# Editing a nanobody against a phage tail assembly protein

The starting design was a 125-residue nanobody directed at a phage tail assembly protein from an unclassified member of the Caudoviricetes.

Target sequence: MSDLVIELKKPYIFEGEEFKVIDLSGLENLTGVDLIAAKKQFTQGGNFSAVLSVDPEYCAILAAKVLKQPDEFITYMPAHLYTKVTSRVTGFLNGGDE

Starting nanobody: QVQLVESGGGSVQAGGSLRLSCAASGKPLSSLNLGWFRQAPGKEREGVAALYGRKGLPYYADSVKGRFTVSLDNAKNTVYLQMNSLKPEDTALYYCAASSSGLLVLSSPRRYDYWGQGTQVTVSA

Predicted structure:
Amino acid sequence: MSDLVIELKKPYIFEGEEFKVIDLSGLENLTGVDLIAAKKQFTQGGNFSAVLSVDPEYCAILAAKVLKQPDEFITYMPAHLYTKVTSRVTGFLNGGDE
Amino acid sequence: QVQLVESGGGSVQAGGSLRLSCAASGKPLSSLNLGWFRQAPGKEREGVAALYGRKGLPYYADSVKGRFTVSLDNAKNTVYLQMNSLKPEDTALYYCAASSSGLLVLSSPRRYDYWGQGTQVTVSA
Repeated sequence: MSDLVIELKKPYIFEGEEFKVIDLSGLENLTGVDLIAAKKQFTQGGNFSAVLSVDPEYCAILAAKVLKQPDEFITYMPAHLYTKVTSRVTGFLNGGDE
Repeated sequence: QVQLVESGGGSVQAGGSLRLSCAASGKPLSSLNLGWFRQAPGKEREGVAALYGRKGLPYYADSVKGRFTVSLDNAKNTVYLQMNSLKPEDTALYYCAASSSGLLVLSSPRRYDYWGQGTQVTVSA
């Protein structure tokens, strides 16, 4: 089970703000309605995935929703942070037992 | 709603110490992002220290690192700012702030939803 609190050794700078913690614990509050809305957004971008929960772009949409940030907050991350964030969402969606 | 009340401000000579307190009601501080901000006359409000309450993770502005310590007393639902080796440039109105956001930002007052009234700290040369 992945920890949903990400502490940033090197702060992430987005639109002039310096972020030191990204806490994805709000994922615990998502409902099927939220997942369906994210799927709509994902498909409107022309995207397709056989398994949405492992698609980083779908997971990025959910992460942005949970953090109440624009999609660019996630997609402009350095690659290692983007991968870490989207992987944590995948782990949450597929982890099930918690 | 969260209400925040600061206390512990006052006047002190340079090199001295003060401890600020921020008592909260409405929500456990351990579920919130907590910030200490300060504003000197004619200047913008600046972040001094922050605490990610859920994990107890502290962060400090460079200007106060090693001199200021933030801590949380869950039993009293109170966050503290211990200020040591105070300098005249630390003179300001100090505010406690809180946010339920999952993002900790030290430098941006706009990210904090709840604010105290402020407590004055004055450091004499």

All structures and binding changes described here were computed, not observed in experiments. Numbering runs sequentially along each chain and follows no antibody scheme.

The nanobody sat on the target through two loops. CDR2 lay across target strand residues V5, E7, V21 and D23. CDR3 ran alongside the strand carrying target K20 to D23, making backbone hydrogen bonds, while its L103 reached toward the helical residues L67 and F73 and its two arginines paired with E17. Each round edited the current lead, the best design up to that point.

## Round 1: Y52A+L104G

Binder Y52 packed against target V5, V21 and D23 and hydrogen-bonded to D23. Binder L104 rested on target V21 and made backbone hydrogen bonds with K20 and V21.

The pair was flagged for a large predicted loss of affinity, and no reliable pose emerged. Both edits removed nonpolar surface from V21, and glycine may also have loosened the paired backbone, but their effects could not be separated.

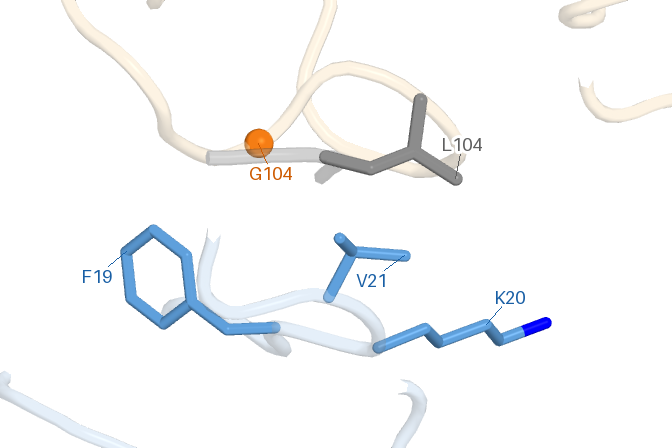
L104G beside target F19, K20 and V21, with the old side chain gray, the new residue orange and the target blue. Here and below, any dashes link polar atoms that lie close in one sampled model; the description keeps to bonds found in a majority of the models.

## Round 2: Y52L+L103N+R110Y

Besides Y52, this round changed binder L103, which nestled among target F19, I22, L67, Q69 and F73, and binder R110, which formed a salt bridge with target E17.

So altered, the binder had a far looser predicted grip and could not be placed with confidence. Losing a ring, putting an amide in a greasy pocket and removing a charge pair were all plausible causes.

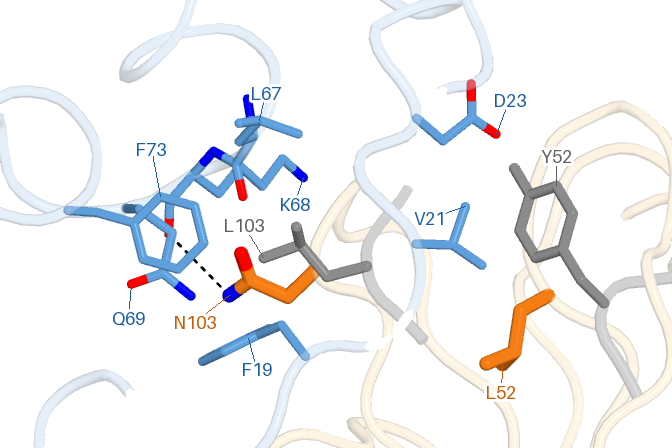
L103N and Y52L with target residues including F19, V21, D23, L67 and F73.

## Round 3: Y52I

Isoleucine alone replaced the binder tyrosine covering target V5, V21 and D23.

The model said this greatly weakened the interface, leaving the pose uncertain. Hydrophobicity was evidently not enough: a short, branched side chain probably could not cover the strands as a flat ring did.

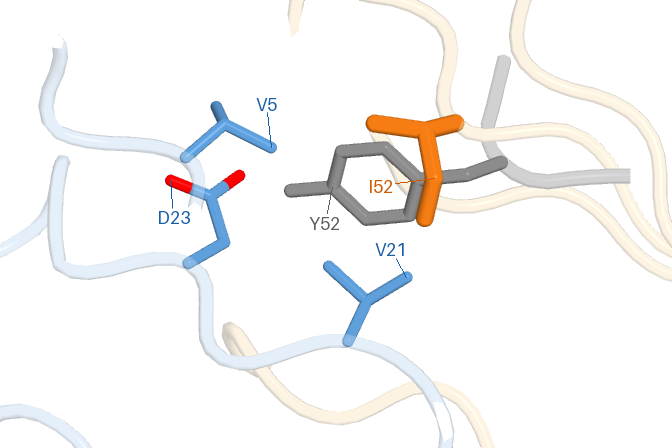
Y52I with target V5, V21 and D23.

## Round 4: V105M

Binder V105, in CDR3, leaned against target F19.

Carrying methionine there, the binder formed a much weaker predicted interaction than the current lead. With no dependable pose to inspect, crowding by the longer side chain was only a reasonable guess.

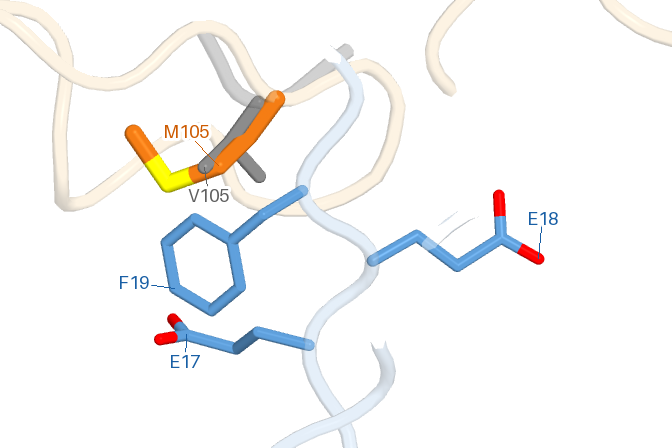
V105M near target E17, E18 and F19.

## Round 5: G102L+S107A+S108K

Binder G102 shared a backbone hydrogen bond with target D23, and binder S108 hydrogen-bonded to target E17. S107 had no lasting contact.

The flag on this trio was a predicted drop in affinity, milder than the earlier ones, again without a trustworthy pose. Leucine may have fitted poorly at 102, or the serine's hydrogen bond may have been missed.

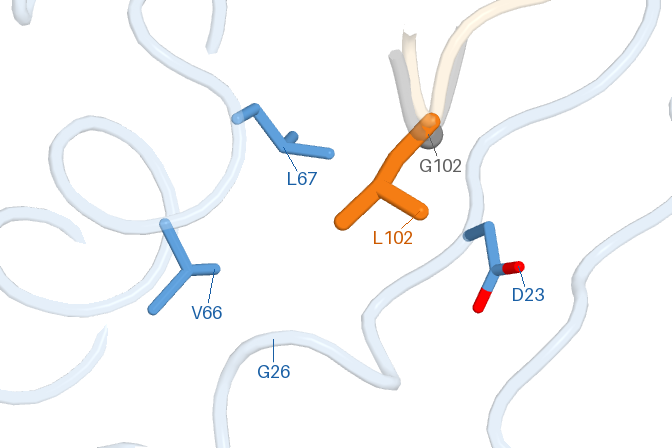
G102L near target D23, G26, V66 and L67.

## Round 6: Y52F+R54L+L103G

Binder R54 made a salt bridge with target D23 and a hydrogen bond to S25. It was changed along with Y52, on the target strands, and L103, in the pocket beside target F19.

The modelled grip loosened sharply, and no convincing arrangement was found. Emptying the pocket and removing the charge pair both looked costly, so the result said little about phenylalanine at 52.

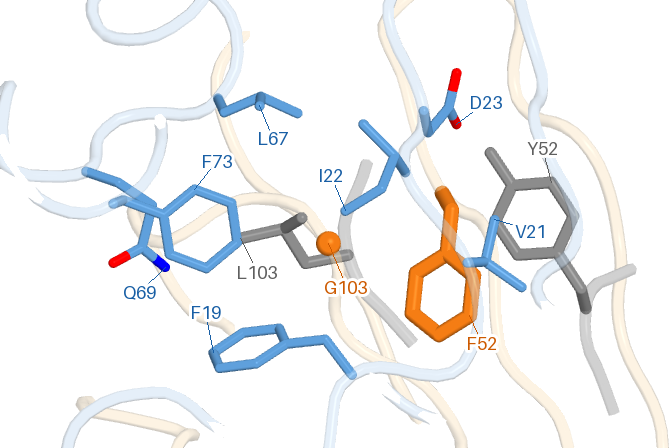
L103G and Y52F with target residues including F19, I22, D23, L67 and F73.

## Round 7: V105K

The binder valine touching target F19 became a lysine.

According to the model, the interface weakened greatly, and the binder found no settled position. Although target E17 and E18 lay nearby, a positive charge brought no rescue. Together with methionine, this suggested little room for long side chains at 105.

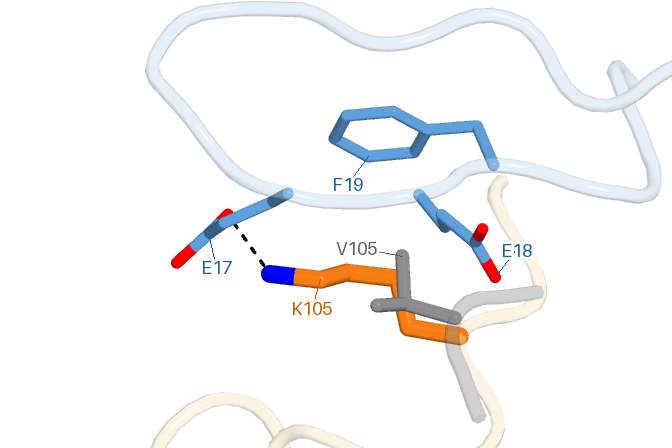
V105K near target E17, E18 and F19.

## Round 8: Y52F+K55Y

Binder K55 formed a salt bridge with target D3 and touched V5, next to the patch covered by binder Y52.

With both edits, the predicted interaction was stronger than that of the current lead, and this design took its place. F52 still packed on target V5, V21 and D23, without the hydrogen bond. Y55 gave up the salt bridge but lay against target M1 and V5 and hydrogen-bonded to the backbone of S2. Wider coverage of the target's N-terminus may have helped, though neither edit was tested alone.

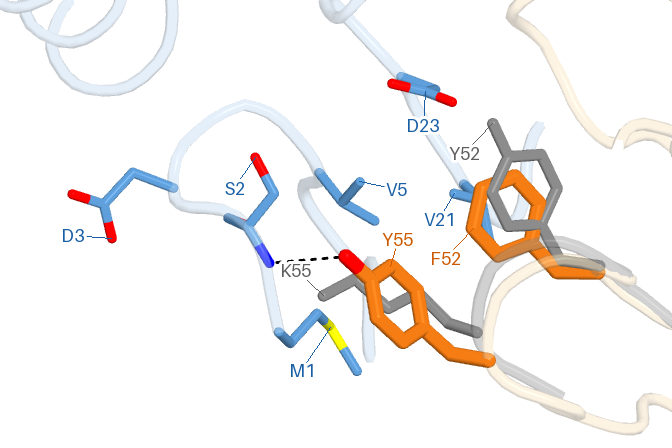
Y52F and K55Y with target M1, S2, D3, V5, V21 and D23.

## Round 9: L57I+L104T+R111Y

Binder L57 touched target M1 and E7, and L104 paired with the target strand at K20 and V21. Binder R111 lay against target E17 and F19, forming a salt bridge with E17.

The combination was flagged for a steep fall in predicted affinity, with no clear pose. The lost charge pair or poorer packing on V21 could have been responsible, and a cost from L57I could not be excluded.

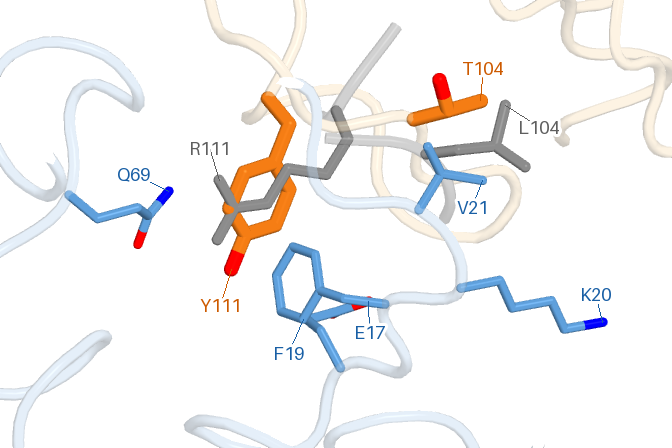
R111Y and L104T with target E17, F19, K20, V21 and Q69.

## Round 10: G102P

Binder G102 met the target only through its backbone hydrogen bond with D23.

Proline tightened the predicted grip and was carried forward. The backbone bond survived, and the ring added packing against target D23 and L67. It probably filled a small gap while stiffening the loop, something leucine at this position could not have done in the same way.

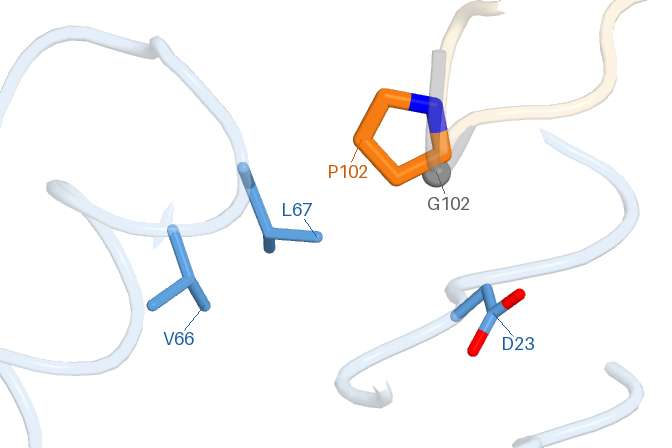
G102P with target D23, V66 and L67.

## Round 11: Y55R+P102R

Arginines replaced binder Y55, which contacted target M1, S2 and V5, and binder P102, which sat against target D23 and L67.

The model reported a much weaker interface. R55 formed a salt bridge with target D3 and kept V5, but lost M1 and S2. R102 retained the backbone bond and gained a D23 salt bridge, an S25 hydrogen bond and contact with G26, but left L67. Exposed charge pairs, which compete with water, apparently did not repay the loss of two fitted rings.

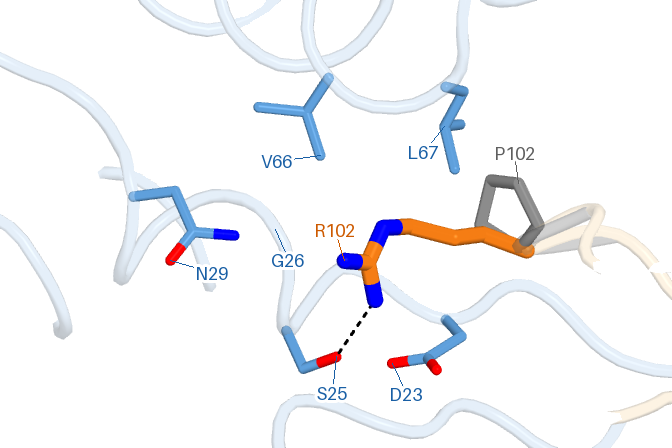
P102R with target D23, S25, G26, N29, V66 and L67.

## Round 12: L106V

Binder L106 lay against target K20.

Carrying valine, the binder made a stronger predicted interaction and became the current lead. V106 still touched K20, and binder L104 now packed on it too. Valine's preference for an extended backbone may have suited this stretch, although the small contact change did not establish a cause.

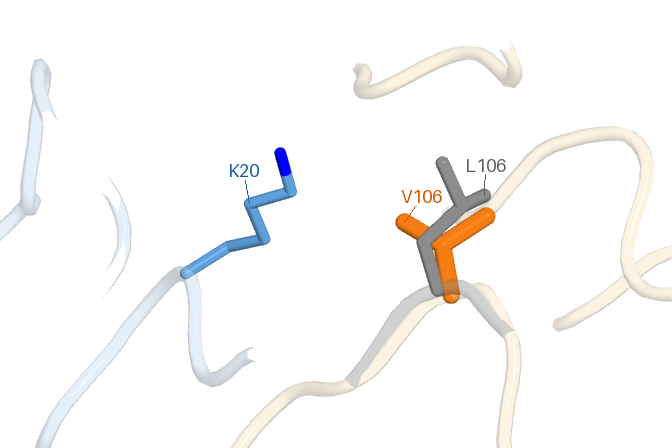
L106V beside target K20.

## Round 13: Y59K

Binder Y59 hydrogen-bonded to target E7 and packed across E7, K20 and V21.

This edit drew a flag for a large predicted affinity loss. K59 made a salt bridge with E7 and still touched K20, but lost V21, while binder L104 slipped off K20. The broad ring seemed to matter more than matching the glutamate's charge.

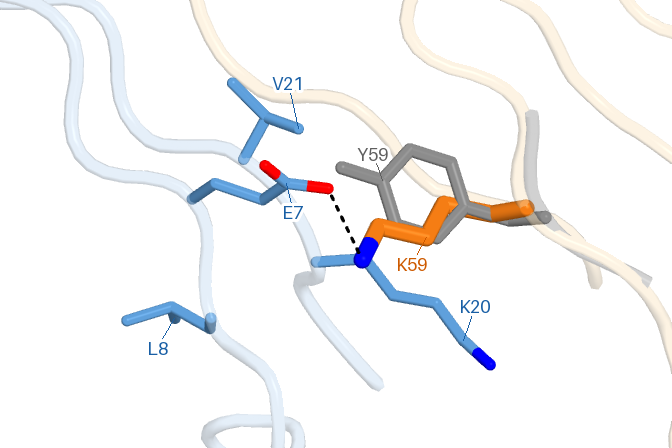
Y59K with target E7, L8, K20 and V21.

## Round 14: F52W

Binder F52 spanned target V5, V21 and D23.

With tryptophan in its place, the computed grip was far looser. W52 kept V21 and D23 but missed V5, and binder L104 again lost its packing on target K20. The larger ring system probably could not sit where the single ring had.

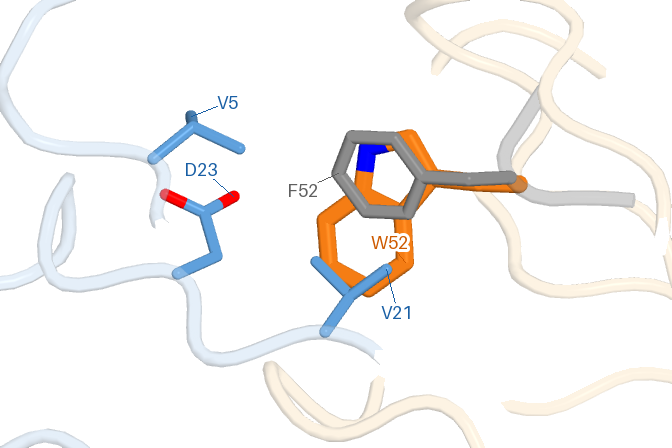
F52W with target V5, V21 and D23.

## Round 15: R54K

Binder R54 engaged target D23 through a salt bridge and S25 through a hydrogen bond.

The model left interface strength about the same, so the current lead stood. Lysine reproduced both contacts, suggesting that either long, positive side chain could serve.

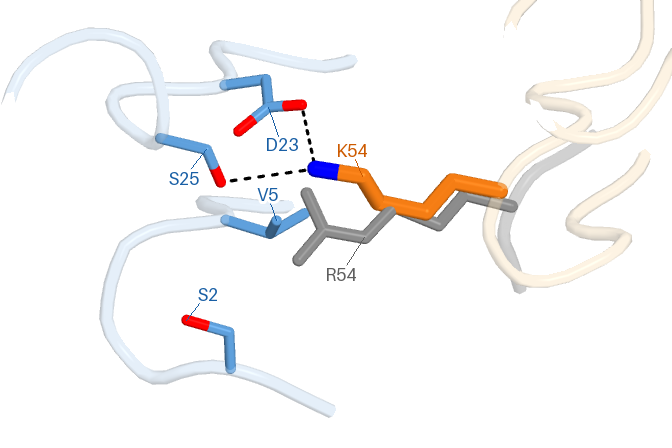
R54K with target S2, V5, D23 and S25.

## Round 16: F52N

A small polar amide replaced the binder ring on target V5, V21 and D23.

The predicted interaction was far weaker than that of the current lead. N52 only grazed V21, and a regained contact between binder L57 and target M1 did not compensate. Taken together, the variants at 52 pointed to a need for a six-membered aromatic ring.

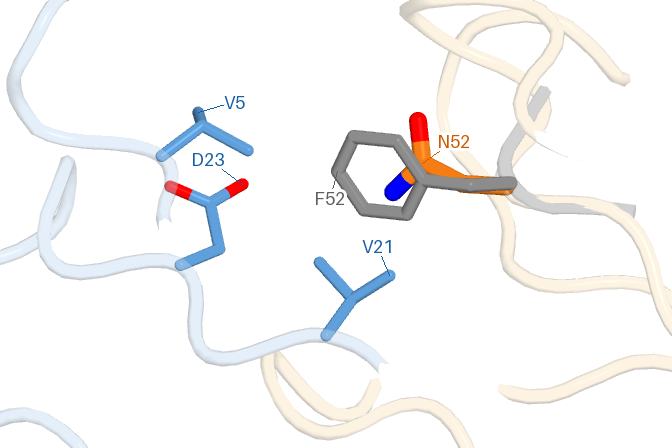
F52N with target V5, V21 and D23.

## Round 17: R54K+G56N+V105A

Binder R54 held target D23 and S25, G56 had no persistent contact, and V105 touched target F19.

The flag here was a predicted affinity gain, and all three edits were kept. K54 and A105 preserved their predecessors' contacts, while N56 stayed clear of the target. Binder V106 gained packing and a backbone hydrogen bond with target E18, though L104 lost its packing on K20. Alanine may have let the loop settle closer. R54K alone had been neutral, but the shares of G56N and V105A remained unresolved.

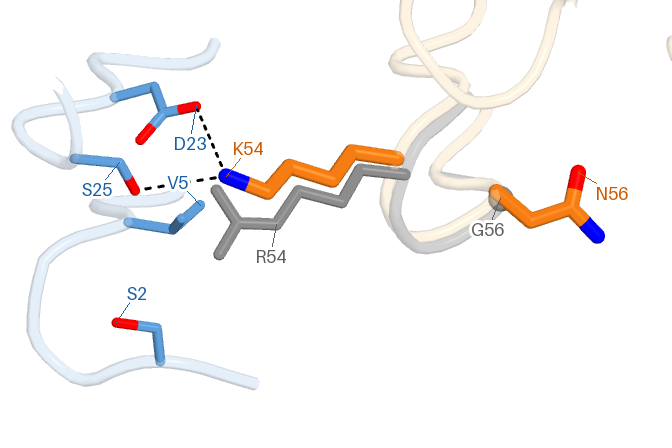
R54K and G56N with target S2, V5, D23 and S25.

## What this target wants from a binder

The best design came from round 17 and carried Y52F+R54K+K55Y+G56N+G102P+V105A+L106V. It was predicted to bind far better than the start, with a confidently modelled interface.

Final nanobody: QVQLVESGGGSVQAGGSLRLSCAASGKPLSSLNLGWFRQAPGKEREGVAALFGKYNLPYYADSVKGRFTVSLDNAKNTVYLQMNSLKPEDTALYYCAASSSPLLAVSSPRRYDYWGQGTQVTVSA

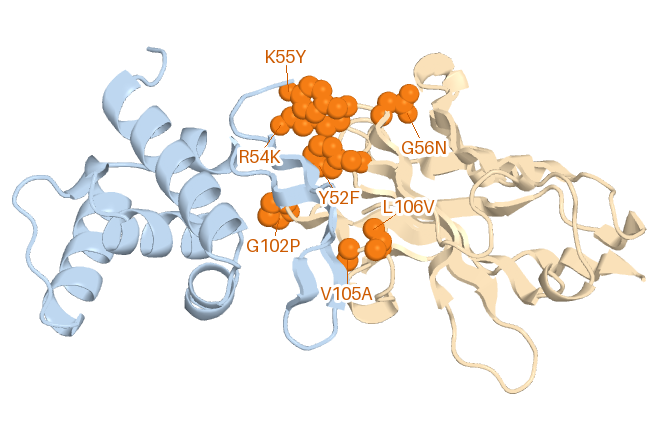
The final complex, with the target pale blue, the binder pale orange and side chains that differ from the start as orange spheres.

In CDR2, the predictions favored aromatic coverage of the target's strands and N-terminus: phenylalanine or tyrosine at binder 52, and tyrosines at 55 and 59. Either lysine or arginine at 54 suited target D23.

In CDR3, they favored backbone pairing with the target strand, supported by compact side chains: proline at binder 102, alanine or valine at 105, and valine at 106. The best design also retained L103 in the hydrophobic pocket, L104 on target V21, and S108, R110 and R111 around target E17, although these were only ever changed in combinations.

The predictions argued against aliphatic, small polar or oversized residues at binder 52, long side chains at 105, and trading a well-seated ring for a salt bridge.